# Reshaping a nanobody against a gluconate 2-dehydrogenase subunit 3 family protein

Our target is a gluconate 2-dehydrogenase subunit 3 family protein from Chloroflexota.

Here is its sequence: MKINSNEIKILYSFFDQIIPSDELMPSATAVISLFDFEKLLLENNKYKISLDQIIYFIKKEPNTRVAGGPSSLSEPQKVEIIKLMEALIPNDLLMFIEIIYLLYYSKKEVHEKIGWNPDEFAEENKMHPFDSSILKNIKKRDPFWREV

And here is the starting nanobody, numbered sequentially along the chain: QVQLQESGGGLVQPGGSLRLSCAASGLTFSTYTMGWFRQAPGKEREFVAMISLFFGLTDYADSVKGRFTISRDNGKNTVYLQMDSLKPEDTAVYYCAAIKLPFRRTSPGSPTHSWGQGTQVTVSS

The predicted pose of the binder on its target:
Amino acid sequence: MKINSNEIKILYSFFDQIIPSDELMPSATAVISLFDFEKLLLENNKYKISLDQIIYFIKKEPNTRVAGGPSSLSEPQKVEIIKLMEALIPNDLLMFIEIIYLLYYSKKEVHEKIGWNPDEFAEENKMHPFDSSILKNIKKRDPFWREV
Amino acid sequence: QVQLQESGGGLVQPGGSLRLSCAASGLTFSTYTMGWFRQAPGKEREFVAMISLFFGLTDYADSVKGRFTISRDNGKNTVYLQMDSLKPEDTAVYYCAAIKLPFRRTSPGSPTHSWGQGTQVTVSS
Repeated sequence: MKINSNEIKILYSFFDQIIPSDELMPSATAVISLFDFEKLLLENNKYKISLDQIIYFIKKEPNTRVAGGPSSLSEPQKVEIIKLMEALIPNDLLMFIEIIYLLYYSKKEVHEKIGWNPDEFAEENKMHPFDSSILKNIKKRDPFWREV
Repeated sequence: QVQLQESGGGLVQPGGSLRLSCAASGLTFSTYTMGWFRQAPGKEREFVAMISLFFGLTDYADSVKGRFTISRDNGKNTVYLQMDSLKPEDTAVYYCAAIKLPFRRTSPGSPTHSWGQGTQVTVSS
């Protein structure tokens, strides 16, 4: 099934719940345009199956029906849907997260904020909280799902 | 601690090819992407290519698309940059980076990353 323009917009509307802004870094949609996302998808058709699963999940989720459709979802409802995807379709969610992160960290605006200059090599000493729960769930389930 | 070692740089004629390698040690499950960046004399460091570590998703700077290919060898914890059709404008120090992603969908987080020491690529006739 080909992902249409409306479905691409649905996916894009979840970007800021994956990379929200903070005092140091912009949100995903502050640096990734809808065009950037569309271009990546046109150049790479291998993501289609996982993105179709995510679109289907979003459309069928009861919170989406309560809101009146995917375009009417509130930010808390989007966060809840992401948590449900982590529990039920973690490999597809991981693919979506990786797409967003590739687009984000390839942007010059992001590079400038994390100090890519030659005299600023010590960014690895800057520790931030990580939630590895997504990785743990995927790690536990990968061999089973791939074999089924 | 992620440790990165680049190799494969050198001097090459325009139109030639080089293959850069980045051997990684200390990778953890939380390291999601590795990439190549470069810095030419008198210029800021710029993005070249990036690959995700689970699904092998790739992205490239427009200036290198169609000429450079990033790949990985999961068994050797090594990422490669195949550079074909090299131009004088590709002359730079090439740096490998490993980037841990902000993996919490609702938590703020700056990336953390490790850099290699760089390998010189010079394209001249």

Nothing here is measured in the lab; structures and binding effects alike are computational predictions.

## 1. L57W

We begin in the binder's CDR2, where Leu57 rests against the target's Tyr47, Met95, Glu98 and Ile99. We modify the binder through L57W, and its predicted affinity falls.

The mutant has no reliable bound pose, so we can only infer why. The patch is largely hydrophobic, but an indole ring may be too bulky for it. The starting design remains our best so far, the incumbent.

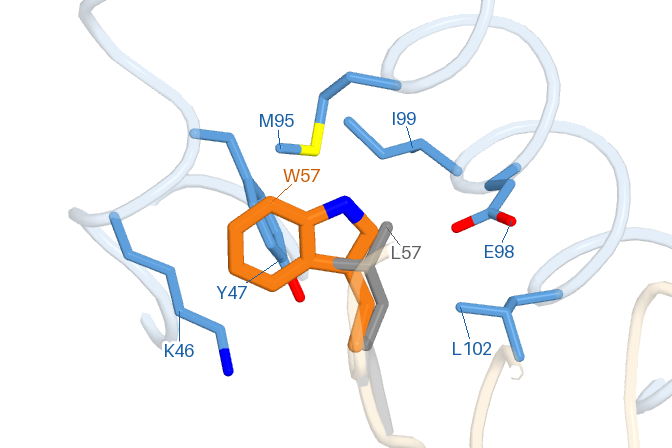
L57W is laid onto the earlier pose, with the old side chain gray, the new one orange, and target residues including Tyr47, Met95 and Ile99 blue. The close-ups each come from a single predicted structure, whose polar contacts are dashed; the text goes by what most predictions agree on, which may be fewer bonds.

## 2. T106I

Now to CDR3, where Thr106 makes no lasting contact with the target. The T106I mutant is predicted to perform worse than the incumbent.

It cannot be placed with confidence, and the contacts offer no explanation. Perhaps this part of the loop has trouble accommodating a larger, greasier side chain.

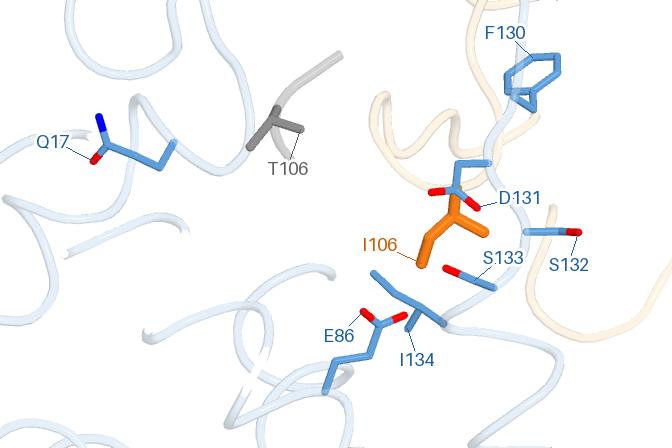
T106I is laid onto the earlier pose, with target Gln17, Glu86 and Phe130 through Ile134.

## 3. F29L and L57K

The binder's Phe29, in CDR1, has no steady partner, while Leu57 lies on the target's patch around Tyr47 and Met95. F29L with L57K: a worse binder, by prediction.

No dependable pose emerges. Lysine might seem a match for the target's Glu98, but burying its charge beside Met95 and Ile99 could be costly. We cannot separate that from the effect of F29L.

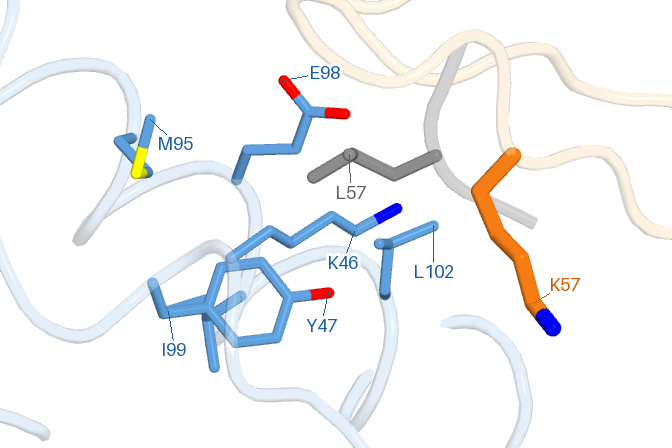
L57K appears with target Lys46, Tyr47, Met95, Glu98 and Ile99.

## 4. Y32F and L57W

Tyr32, in CDR1, only grazes the target's Glu98. It loses its hydroxyl here, while tryptophan again replaces the binder's Leu57 on the hydrophobic patch. With Y32F and L57W, computed binding comes out weaker than for the incumbent.

Again the pose is uncertain. L57W is unfavorable alone, so all we learn about Y32F is that it does not rescue it.

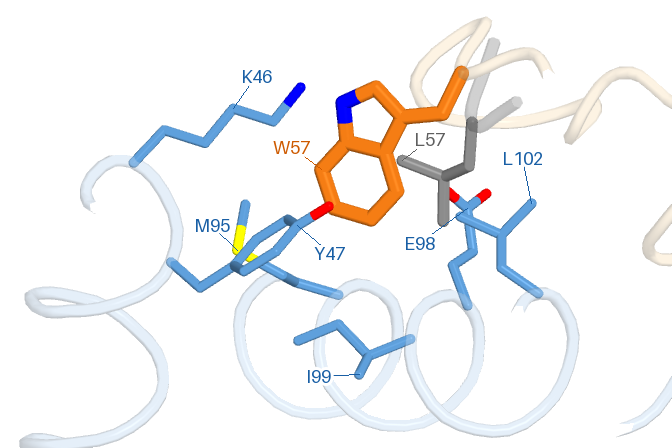
L57W is shown among target Tyr47, Met95, Ile99 and Leu102.

## 5. R105M

Arg105, in CDR3, brushes the target's Gln17, Ile18, Pro20 and Val79. We remove its charge through R105M, and predicted affinity holds steady.

Those light contacts may contribute little, though without a trustworthy pose we cannot say what methionine does instead. We keep the starting design.

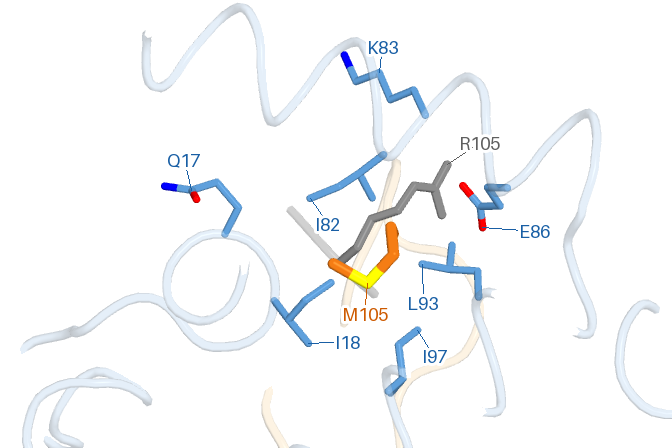
R105M is drawn with target Gln17, Ile18, Ile82 and Lys83.

## 6. F29Y and S52N

The binder's Phe29 has no stable contact, but its Ser52, in CDR2, sits against the target's Glu98 and hydrogen bonds to it. The mutant carrying F29Y and S52N is expected to perform worse than the incumbent.

Its placement is unresolved. Asparagine may disturb the geometry of the serine's bond, although F29Y could also be responsible.

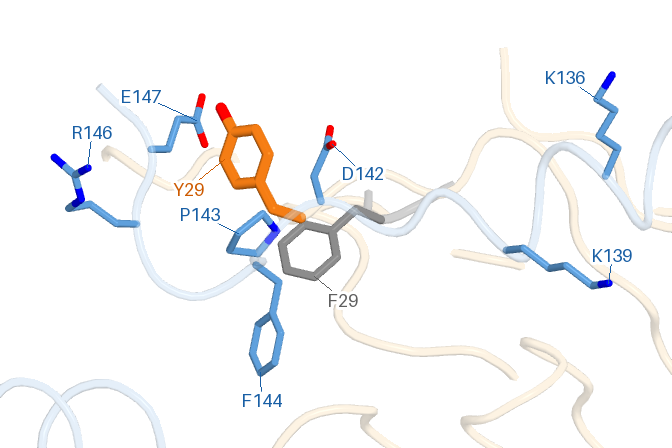
F29Y is shown with target Lys139, Phe144, Arg146 and Glu147.

## 7. S52Q

Here the binder's Ser52, partner of the target's Glu98, changes alone. S52Q: a worse predicted binder.

There is no convincing pose to inspect. Glutamine and asparagine can both donate hydrogen bonds, yet both appear in losing mutants. The likely lesson is that this spot suits a short hydroxyl better than a longer amide.

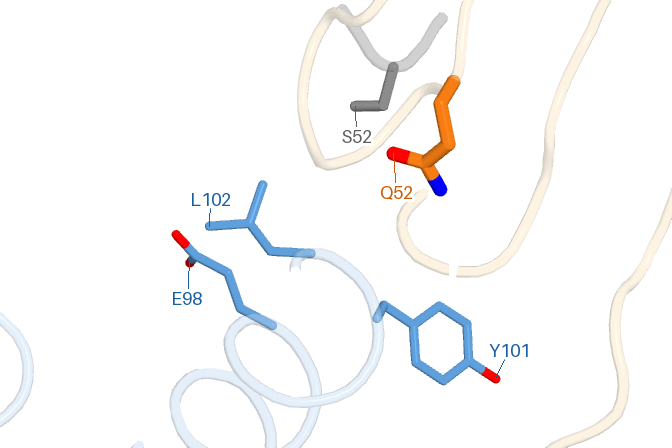
S52Q appears with target Glu98, Tyr101 and Leu102.

## 8. F54Y

Further along CDR2, Phe54 leans on the target's Leu94. With F54Y, modelled binding comes out stronger than for the incumbent.

Tyr54 keeps the Leu94 contact, and its backbone now hydrogen bonds to the target's Glu98. The pose shifts, and the binder's Gln39 leaves the target's Pro118. Notice that the new bond does not use the added hydroxyl, which may help indirectly by changing how the loop sits. This mutant becomes the incumbent.

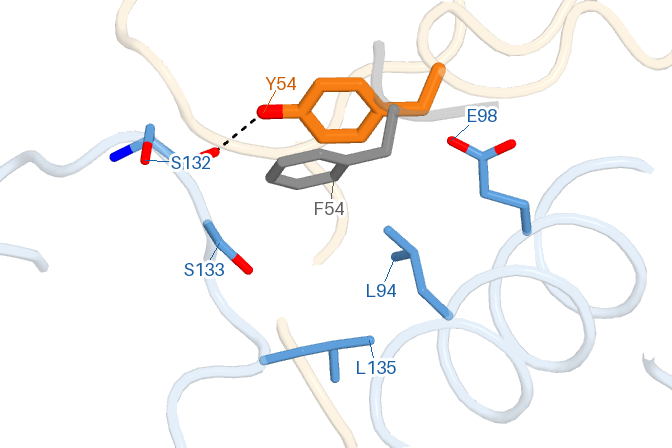
F54Y is drawn with target Leu94, Glu98 and Leu135.

## 9. S114Y

Ser114, at the end of CDR3, has no persistent target contact. We give it an aromatic ring through S114Y, and computed affinity stays about level.

Tyr114 finds no steady partner either, which may be why little changes. The pose moves, and the binder's Arg45 loses a hydrogen bond to the backbone of the target's His111. The incumbent stands.

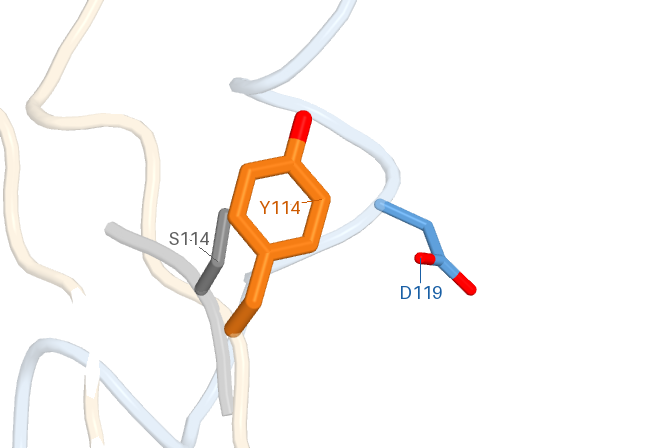
S114Y is shown with target Asp119.

## 10. L57I and F103R

In the incumbent, Leu57 touches the target's Lys46, Tyr47, Met95 and Ile99, while Phe103, in CDR3, lies against the target's Glu86 and Ile97. The mutant with L57I and F103R is predicted to perform better than the incumbent.

As the pose adjusts, Ile57 keeps the target's Tyr47, Met95 and Ile99 and trades Lys46 for Leu102. Arg103 forms a salt bridge with the target's Glu147. A better hydrophobic fit, the new charge pair, or both could account for the gain. We carry both mutations forward.

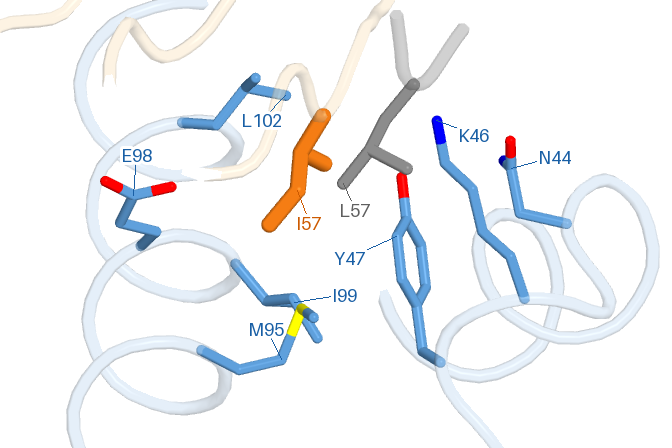
L57I appears among target Lys46, Tyr47, Met95, Ile99 and Leu102.

## 11. L101Y

Leu101, in CDR3, nestles against the target's Glu98 and Tyr101. L101Y: a worse binder in the predictions.

The new ring touches the target's Tyr101 and Tyr105, and the binder shifts. Its Trp115 gains the target's Pro118, but its Thr31 and Pro102 lose the target's Glu98 and Tyr101, respectively. The larger ring plausibly displaces its neighbors, so we keep leucine.

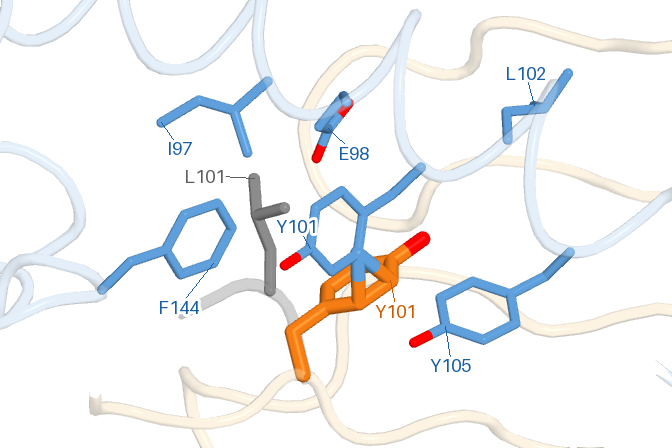
L101Y is drawn with target Glu98, Tyr101, Leu102 and Tyr105.

## 12. T106G

The binder's Thr106 still lacks a steady contact, and now we remove its side chain. With T106G, predicted binding comes out stronger than for the incumbent.

The backbone of Gly106 hydrogen bonds to the target's Ile18 backbone and to its Tyr101. In the shifted pose, the binder's Pro108 meets the target's Tyr104, while its Thr31 and His113 release the target's Glu98 and Ile114. Glycine probably allows a close approach, or a turn, that branched threonine and isoleucine resist. This is our new incumbent.

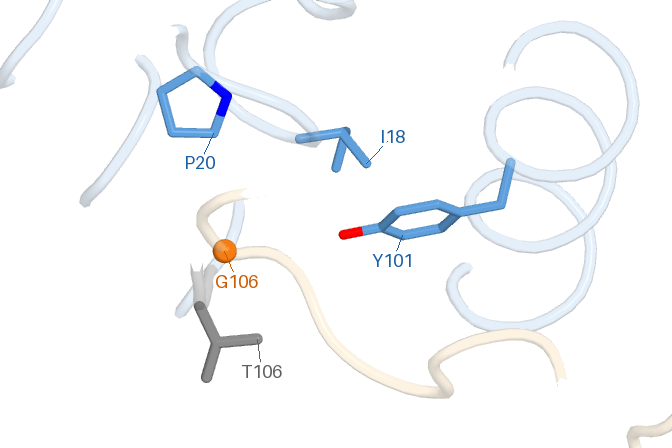
T106G is shown with target Ile18, Pro20 and Tyr101.

## 13. I57V and S110A

The binder's Ile57 now contacts the target's Leu40, Tyr47, Glu98, Ile99 and Leu102, and Ser110, in CDR3, skims the target's Ile114. We trim both through I57V and S110A, and predicted affinity falls sharply.

No reliable pose remains. Valine may underfill the hydrophobic patch, or the serine hydroxyl may help shape CDR3; this mutant cannot tell us which. Neither mutation is kept.

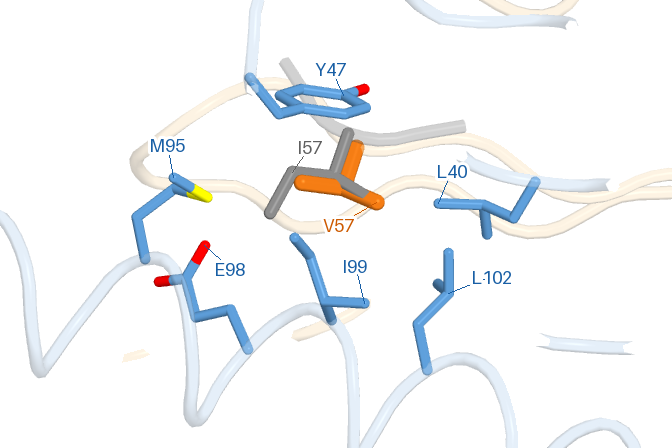
I57V appears with target Leu40, Tyr47, Ile99 and Leu102.

## 14. T112K and S114Y

Neither Thr112 nor Ser114, both in CDR3, consistently touches the target. The mutant with T112K and S114Y is computed to perform better than the incumbent.

The new side chains find no steady partners either. The pose shifts, and the binder's Ser52 loses its packing against the target's Glu98. The binder's Arg105 gives up a hydrogen bond to the target's Gln17 backbone and approaches the like-charged Lys83.

These contacts do not explain the gain. S114Y alone is neutral in an earlier design, but T112K is never isolated, so we credit the pair and keep both.

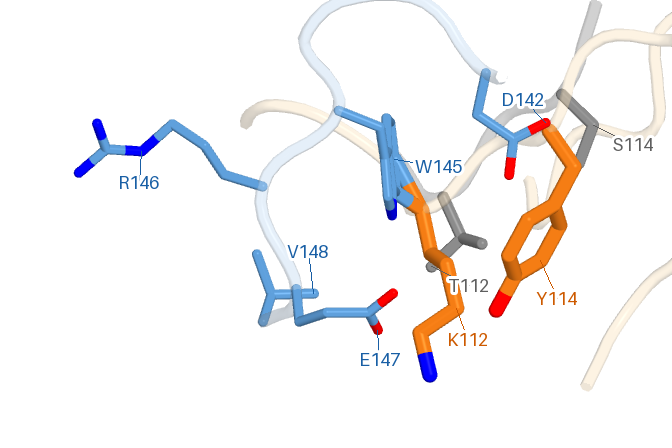
S114Y and T112K are drawn with target Asp142, Trp145, Arg146 and Glu147.

## 15. I57L and I99V

The binder's Ile57 sits among the target's Leu40, Tyr47, Met95, Glu98, Ile99 and Leu102. The binder's own Ile99, in CDR3, rests on the target's Trp116. I57L with I99V: a weaker binder, as modelled.

Val99 still reaches Trp116, but Leu57 touches only the target's Lys46, Met95 and Ile99. The binder's Ser52 settles back against the target's Glu98, while its Met50 leaves the target's Ser106 and its Thr58 loses a hydrogen bond to the target's Asn44. This suggests that leucine fits less well than isoleucine, though I99V may contribute. The incumbent stays.

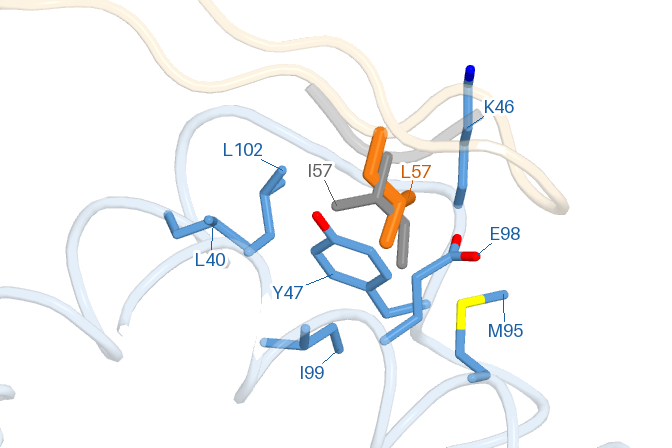
I57L is shown among target Leu40, Lys46, Tyr47, Met95 and Ile99.

## What this target wants from a binder

The best design overall is mutant 14, carrying F54Y, L57I, F103R, T106G, T112K and S114Y. It is predicted to bind far better than the start, with a confidently modelled interface.

Here is its sequence: QVQLQESGGGLVQPGGSLRLSCAASGLTFSTYTMGWFRQAPGKEREFVAMISLYFGITDYADSVKGRFTISRDNGKNTVYLQMDSLKPEDTAVYYCAAIKLPRRRGSPGSPKHYWGQGTQVTVSS

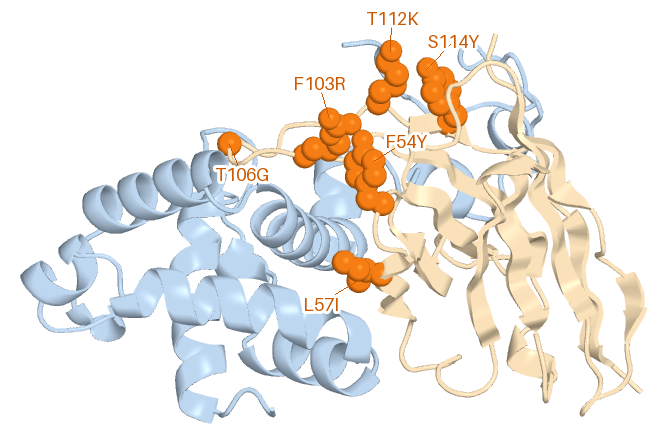
The final complex shows the target in pale blue and the binder in pale orange, with side chains that differ from the start as orange spheres.

So what do the predictions favor? In CDR2, they favor a medium-sized aliphatic residue at 57, with isoleucine in the best designs, on the target's patch around Tyr47, Met95, Ile99 and Leu102. Beside it, a small Ser52 and the backbones of Tyr54 and Phe55 hydrogen bond to the target's Glu98, while the rings cover its Leu94.

In CDR3, they favor leucine at 101 against the target's Tyr101 and Tyr105, and glycine at 106 for backbone hydrogen bonding. The case for the binder's Arg103, Lys112 and Tyr114 is less clear: each arrives in a double mutant, and none holds a steady contact in the final complex.

Around these loops, the binder's hydrophobic Phe37, Ile99 and Trp115 gather on the target's Trp116. Its Glu44, Asp62 and Lys65 form salt bridges with the target's Lys108, Lys39 and Glu43, respectively, though no mutant isolates any of these surrounding contacts.

Finally, the predictions disfavor giving the binder tryptophan at 57, glutamine at 52, tyrosine at 101 or isoleucine at 106. Lysine or valine at 57 and asparagine at 52 are suspect too, on the evidence of double mutants alone. At these positions, the predictions favor a close fit over added bulk.